Fitting a nanobody to a phage tail assembly protein

This site, mostly helical with flanking loops, mixes oily side chains with amides and acids. A binder has to cover the oily surface while giving partners to any polar groups it takes out of water. The target is a phage tail assembly protein from Acetobacteraceae.

Target sequence: MSLDHPPHDHTPGNAMPPWLEVNPDHSITVRLSRPYILPDTTERSTVTLREPTVADQKAFMPSGPGANARQTAEAEARFLAALADGITPSFMDGLALRDYQRLQVAFGFFLD

Starting nanobody: QVQLVESGGGLVQAGGSLRLSCAASGRSFSLYAMGWFRQAQGKEREFVATISSDGDITYYTNSVKGRFTISRDDATNTVYLQMNSLKPEDTAIYYCAAYYLLSLLNADSEELYRYWGQGTQVTVSS

Predicted structure:
């Protein structure tokens, strides 16, 4: 039961992806599809997001109606980076799109 | 904790119009981006359209641009898909879906959407 792509694309509901783990402290750990080498030469293959607070949401919401798609995407990346220990917006910009999507999916589990 | 129910499907002649509705219940509809997907018989489910939580940003698959319009009404917790100039190729079960995040980046990927309706059939006759 480890093939995650074709059957899971067509099964609605609350299924937990195999690359996602909710921790006892309510943080969420995401396995990335491959390791990334940081400028300090260390390797990173997971990202752990702490549970966001109302203050976090207020701090990172785009201002006002009318924010364009680019501004909103930038605000989202900054928000996710702020939840992740040791992660910068530059690291987020360097993720493969599939791995950024994993962080987006993980964030949705905080609202369960 | 969000429940979605689609309505408005039916039989329509090619060139006609149809408006789908998706009523949301549960927590905080205004926090969710909302999307429509469709699945034709014998095919994989495909992305149709998404609208951001504040309603300001929309994204459409190429085959429906200019013909379909997604909109939302937070006062009634409802998302709509206005479908004009319908073609037989638009025949499918249409699903409403929701996810929580700020942007529409990757909004065409089913994996992003946590909550799904059960679908409504649209049939376009030639």
């Amino acid at each position: 039961m480890s093939l995650d792509h074709p059957p899971h694309d067509h099964t609605p509901g609350n299924a937990m992806p195999p690359w996602l783990e909710v921790n006892p402290d309510h943080s969420i750990t995401v396995r990335l599809s491959r390791p990334y080498i940081l400028p300090d030469t260390t390797e990173r293959s997971t990202v752990t997001l702490r549970e966001p607070t109302v203050a976090d949401q207020k701090a990172f919401m785009p201002s006002g109606p009318g924010a364009n798609a680019r501004q909103t995407a930038e605000a989202e990346a900054r928000f996710l980076a702020a939840l992740a220990d040791g992660i910068t917006p530059s690291f987020m910009d360097g993720l493969a799109l599939r791995d950024y999507q994993r962080l987006q999916v993980a964030f949705g589990f905080f609202l369960d | 904790q969000v429940q979605l129910v689609e309505s408005g499907g039916g039989l329509v002649q090619a060139g006609g119009s149809l408006r789908l509705s998706c009523a949301a219940s549960g927590r905080s509809f205004s926090l969710y981006a909302m999307g429509w997907f469709r699945q034709a018989q014998g095919k994989e489910r495909e992305f149709v359209a998404t609208i951001s939580s504040d309603g300001d940003i929309t994204y459409y698959t190429n085959s429906v641009k200019g013909r379909f319009t997604i909109s939302r009404d937070d006062a009634t917790n409802t998302v709509y898909l206005q479908m004009n100039s319908l073609k037989p190729e638009d025949t499918a079960i249409y699903y409403c879906a929701a996810y929580y995040l700020l942007s529409l980046l990757n909004a065409d990927s089913e994996e992003l959407y946590r909550y799904w309706g059960q679908g409504t059939q649209v049939t376009v006759s030639s």

Nothing here was measured; all structures and outcomes are computed predictions. Residues are numbered sequentially along each chain, with no antibody numbering scheme. Substitutions are always in the binder, and each step is compared with the reference, the best design so far.

1. Q: In CDR3, binder N106 and S109 hydrogen-bond to target Q104 and Q101 respectively, while binder R114 contacts target N14 and F109 and forms a salt bridge with D112. Would the binder bind better or worse after N106K+S109Q+R114L? A: Worse, by prediction, and the reference stays. The variant cannot be placed reliably. Leucine cannot keep the salt bridge, and the longer polar side chains may overshoot their partners, but these effects are not separated.

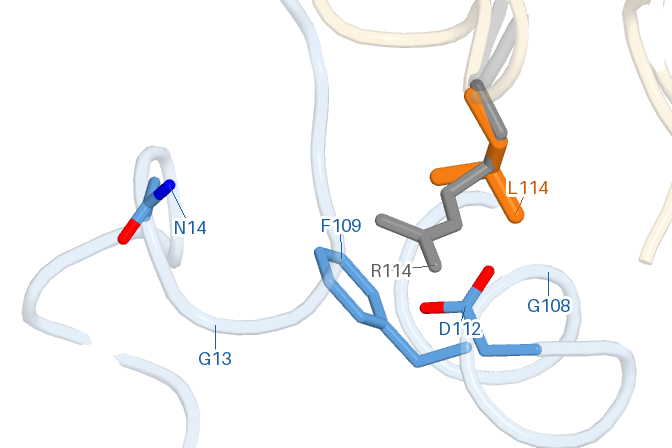
R114L near target N14, F109 and D112; in the close-ups, old side chains are gray, new ones orange and target residues blue. Throughout, dashed lines are the polar contacts of just the one model drawn; only those that persist from model to model count as bonds in the text.

2. Q: Binder Y32 in CDR1 grazes target L111, and binder Y115 in CDR3 grazes target N14 and D112. Does Y32Q+Y115I weaken the interaction? A: Yes, the predicted interaction weakens, so neither is kept. No dependable pose emerges. Such faint contacts do not explain this, though either ring might support the binder's loops.

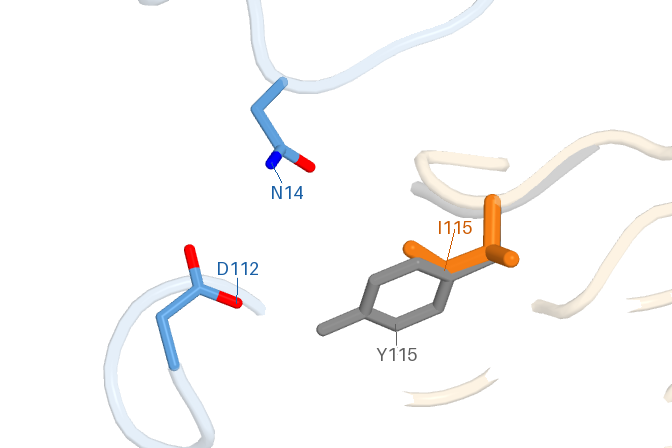
Y115I, laid onto the reference pose, with target N14 and D112.

3. Q: In CDR3, binder L102 lies against target M61, P62 and E76, and binder E111 hydrogen-bonds to target Q101. Does L102P+E111M make this a better binder? A: Yes, it is predicted to, and the variant becomes the reference. The pose moves, with P102 meeting target P62, T72 and E76, and M111 meeting target W19 and V105. Binder L112 and W116 lose contact with target V105 and P12 respectively. Proline may stiffen the loop while methionine covers oily surface, but neither can take sole credit.

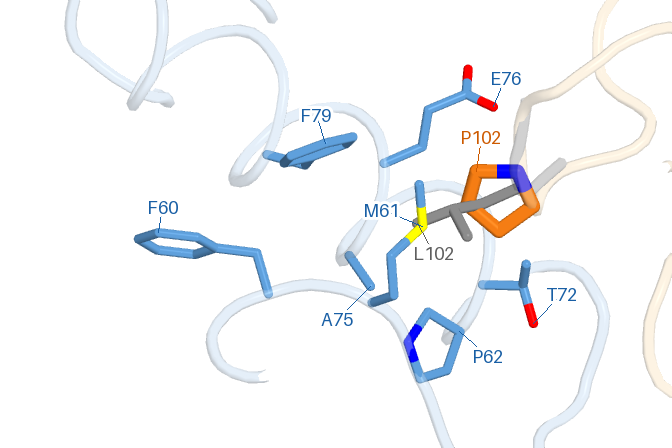
L102P among target M61, P62, T72 and E76.

4. Q: Binder I57 in CDR2 rests on target N68, A69 and T72. Does I57L damage the interface? A: No, it likely benefits predicted binding, and it joins the reference. Leucine touches the same residues in a shifted pose. Moving the branch away from the backbone may give an easier fit, although the contacts alone do not show why.

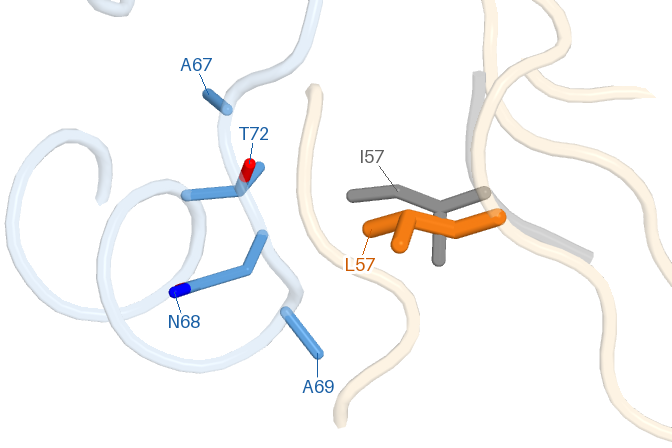
I57L beside target N68, A69 and T72.

5. Q: In CDR3, binder Y100 sits against target F107 and L111, while binder Y115 brushes target L111 and D112. What is the binding consequence of Y100F+Y115F? A: Essentially unaltered predicted binding, so the reference stands. F100 keeps its neighbours and adds target Q57, while F115 settles on target L111. The rings seem sufficient here without their hydroxyls.

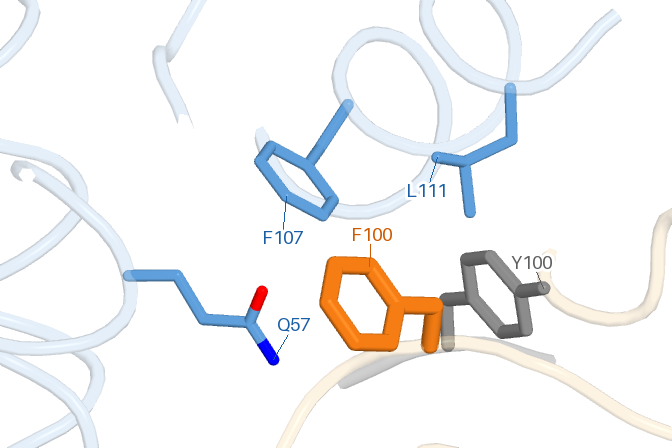
Y100F with target Q57, F107 and L111.

6. Q: In CDR3, binder L101 contacts target E76, Q104 and F107. Binder S103 nestles against target T72 and A73 and hydrogen-bonds to E76 through both side chain and backbone. Binder L105 touches target Y100, and its backbone bonds to target Q104. Could L101Y+S103T+L105S boost affinity? A: No, predicted binding falls sharply, and the variant is dropped. It has no reliable pose. Extra bulk at 101 or 103 may crowd the helices, and serine at 105 offers less surface to pack.

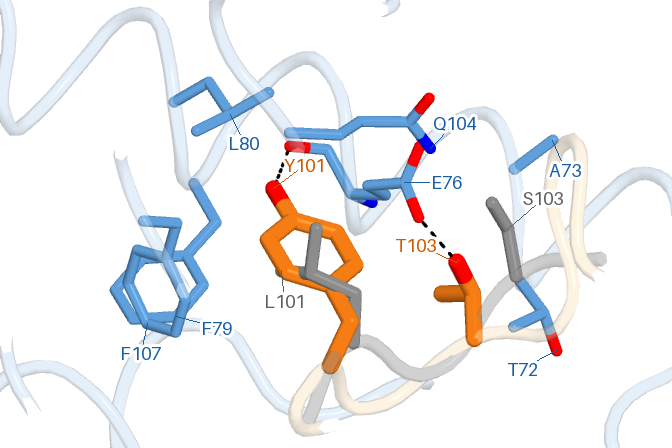
S103T and L101Y among target T72, A73, E76, Q104 and F107.

7. Q: Binder P102 contacts target P62, T72 and E76, and binder S109 hydrogen-bonds to target Q101. Would binding be better or worse after P102L+S109D? A: Worse, apparently, in the prediction, so the reference is unchanged. L102 reaches target M61, P62, A75, E76 and F79, and D109 keeps the bond to Q101, but binder N106 and M111 lose packing against target Q101 and P17 respectively. Proline's rigidity may matter more than leucine's reach, or the new charge may be costly.

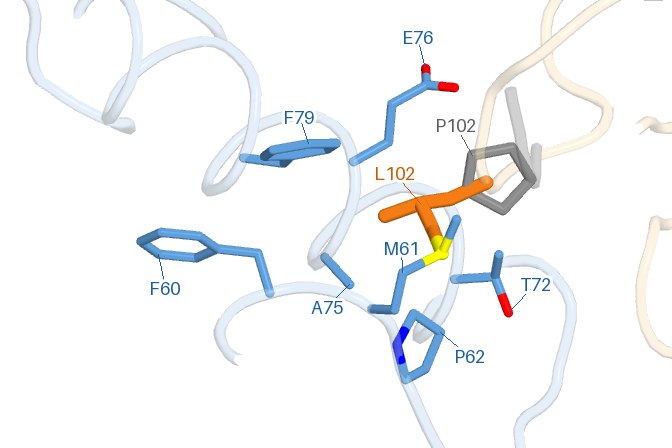
P102L with target M61, P62, A75, E76 and F79.

8. Q: In CDR3, binder L112 leans on target Q104, and binder Y113 has no lasting target contact. Does L112I+Y113N weaken the interaction? A: Yes, the predicted interaction is much weaker, and both are discarded. No trustworthy pose is found. Isoleucine may fit poorly, or the tyrosine may brace CDR3 from within.

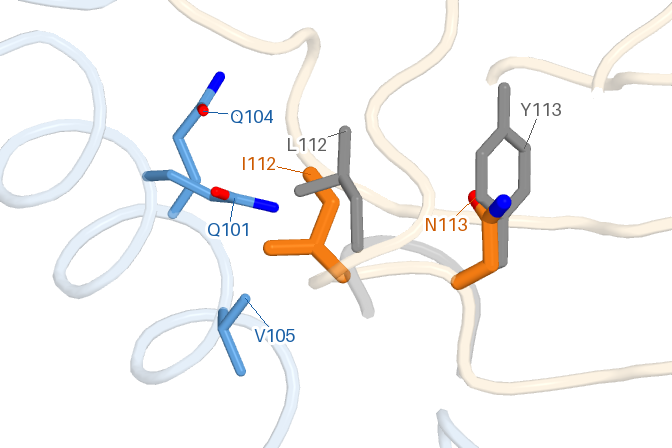
L112I and Y113N, laid onto the reference pose, near target Q101, Q104 and V105.

9. Q: Binder Y100 covers target F107 and L111, while binder R114 lies along target G108 and F109 and pairs with D112. Does Y100K+R114Y make a better binder? A: No, a far worse one is predicted, and it is set aside. K100 retains only target L111. Y114 touches target G13, G108, F109 and D112 but cannot form the salt bridge. Losing that charge pair and putting a charge on an oily patch could both contribute.

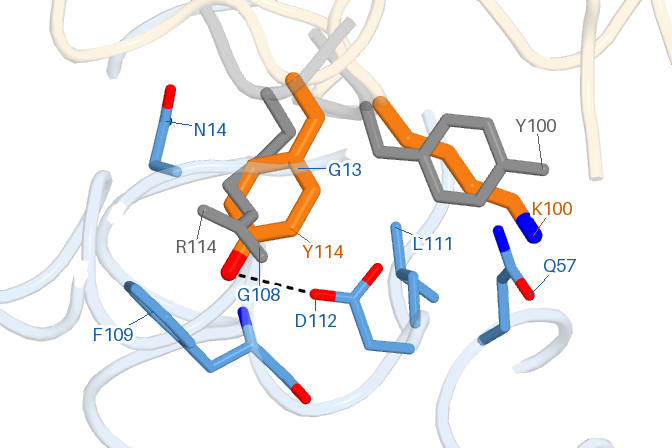
R114Y and Y100K with target G13, F109, L111 and D112.

10. Q: Binder Y100 still rests on target F107 and L111. Does Y100F alone damage the interface? A: No, predicted binding holds, and the reference keeps tyrosine. Phenylalanine makes the same contacts, and binder R114 picks up target N14. The hydroxyl appears dispensable.

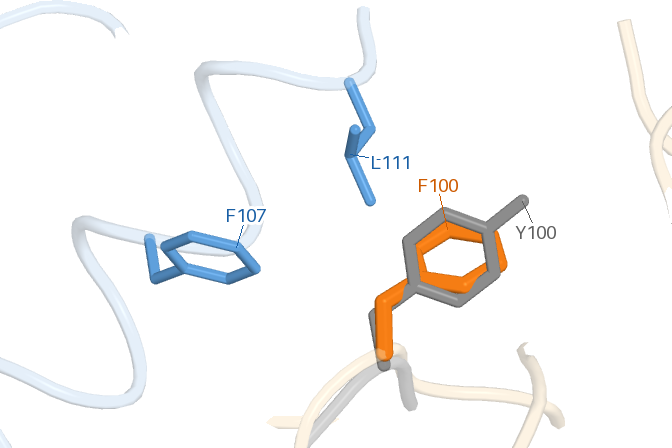
Y100F against target F107 and L111.

11. Q: Binder L57 contacts target N68, A69 and T72, and binder Y100 contacts target F107 and L111. Binder N106 touches target Q101 and hydrogen-bonds to Q104. What follows from L57D+Y100F+N106L? A: Reduced predicted binding, so none is kept. D57 only skims target A67, N68 and A69, and L106 keeps Q101 but loses the bond to Q104. F100 holds its contacts and is neutral alone, so the cost probably comes from 57, 106 or both.

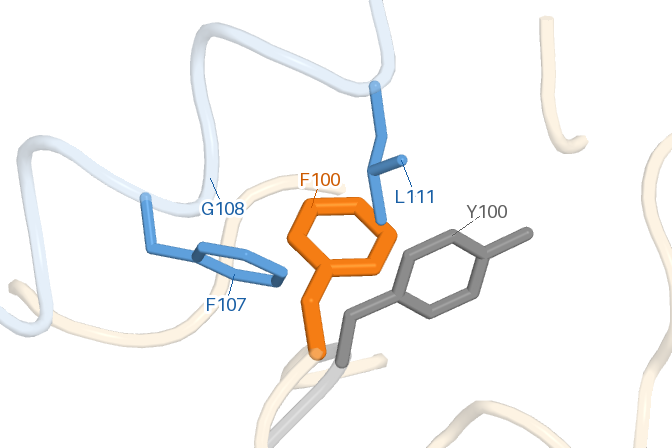
Y100F with target F107, G108 and L111.

12. Q: Binder S103 and N106 hydrogen-bond to target E76 and Q104 respectively, and binder M111 lies on target P17 and W19. Could S103K+N106L+M111Y boost affinity? A: No, predicted binding drops steeply, and the reference remains. The variant cannot be positioned with confidence. Lysine could in principle pair with E76, but may be too long for the space serine fills.

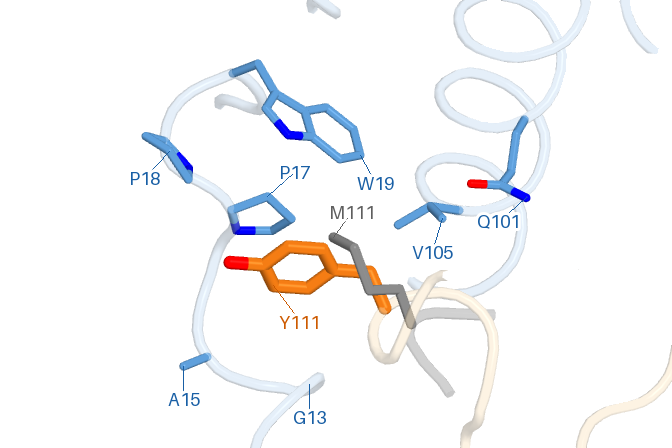
M111Y near target P17, W19, Q101 and V105.

13. Q: Again, binder S103 bonds to target E76 and binder N106 to target Q104. Would binding be better or worse after just S103K+N106L? A: Far worse, by prediction, and the pair is rejected. There is still no credible pose, so the loss in step 12 does not require M111Y. Since the N106L variant in step 11 keeps a pose, S103K is the stronger suspect, though it is never tested alone.

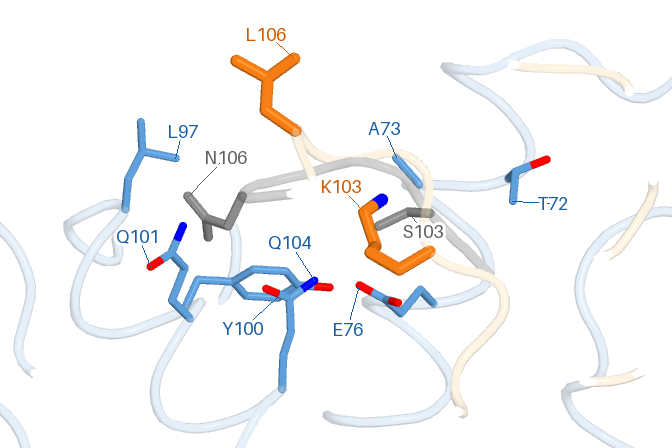
S103K and N106L with target T72, A73, E76, Q101 and Q104.

14. Q: Binder Y113 makes no stable target contact, and binder Y115 lightly touches target L111 and D112. Does Y113H+Y115D weaken the interaction? A: Yes, it greatly weakens the predicted interaction, and neither is kept. Neither new residue holds the target, and the pose shifts. Binder Y100 gains a bond to the target Q104 backbone, but the S103 side chain loses target E76 and the binder L105 backbone loses target Q104. As in steps 2 and 8, the tyrosines may support the loop; D115 may also repel target D112.

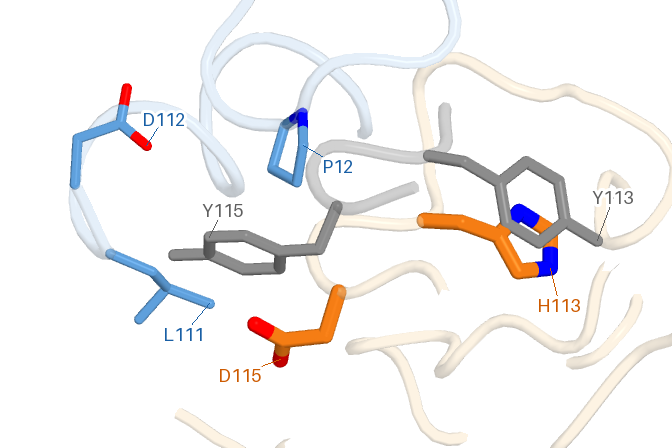
Y115D and Y113H with target P12, L111 and D112.

15. Q: Binder L31 in CDR1 just reaches target Q57, and binder D54 in CDR2 has no persistent target contact. Does L31R+D54N make a better binder? A: Yes, the prediction improves, and this becomes the reference. R31 lies against target Q57, while N54 brushes target G64. Arginine's long, polar-tipped side chain plausibly suits the glutamine, but removing the charge at 54 may also help.

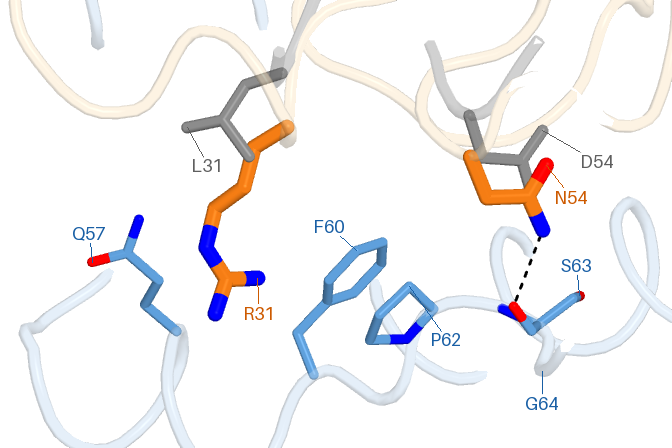
L31R and D54N near target Q57, P62 and G64.

16. Q: Binder Y32 now has no regular target contact. Binder L105 touches target A73 and Y100 and bonds through its backbone to Q104, while binder M111 covers target P17, W19 and V105. Does Y32L+L105T+M111E damage the interface? A: No, predicted binding benefits, and all are carried forward. L32 stays clear of the target, T105 keeps target Y100 and Q104, and E111 only grazes target Q101 and V105. The pose shifts, and binder N106 gains a bond to the target L97 backbone, while binder D56, Y100 and Y115 lose hydrogen bonds. These contacts do not readily explain the gain, but methionine at 111 is evidently not essential.

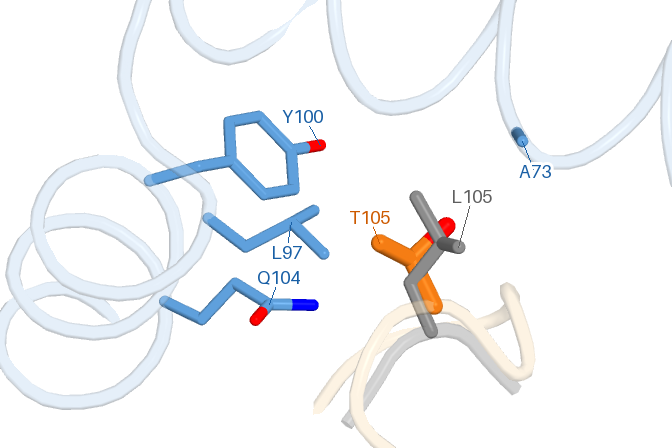
L105T with target A73, L97, Y100 and Q104.

The best design overall comes from step 16 and carries L31R+Y32L+D54N+I57L+L102P+L105T. It is predicted to bind far better than the start, with a confidently modelled interface.

Final sequence: QVQLVESGGGLVQAGGSLRLSCAASGRSFSRLAMGWFRQAQGKEREFVATISSNGDLTYYTNSVKGRFTISRDDATNTVYLQMNSLKPEDTAIYYCAAYYLPSLTNADSEELYRYWGQGTQVTVSS

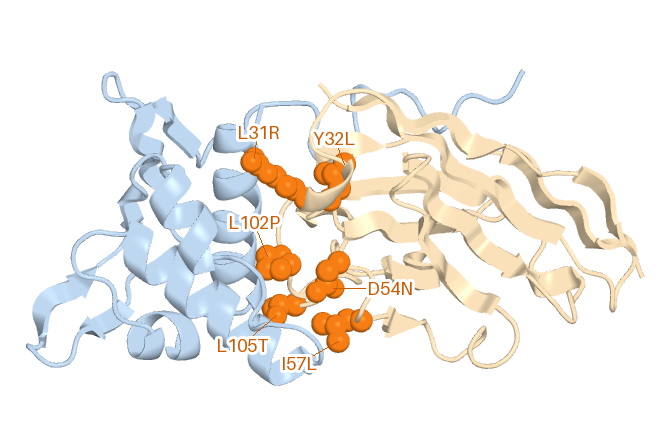
The final complex, with the target pale blue, the binder pale orange and side chains that differ from the start as orange spheres.

The predictions favor an interface carried by CDR3. At its centre, binder L101 and P102 pack against target F60 and E76, and a small S103 hydrogen-bonds to E76. Target Q104 takes hydrogen bonds from binder N106 and the backbone of 105, and is covered by binder L112. Binder S109 bonds to target Q101, and binder R114 pairs with target D112. Binder position 100 accepts either tyrosine or phenylalanine beside target L111. Outside CDR3, the predictions favor binder L57 against target N68, A69 and T72, and binder R31, accompanied by N54, bonding to target Q57.

They disfavor variants with extra bulk at binder 103, lysine at 100, aspartate at 57, or replacements for N106, R114 or Y113, and variants that lose the aromatic ring at 115. Each of these warnings comes from combined substitutions, so the blame on any one position remains an inference.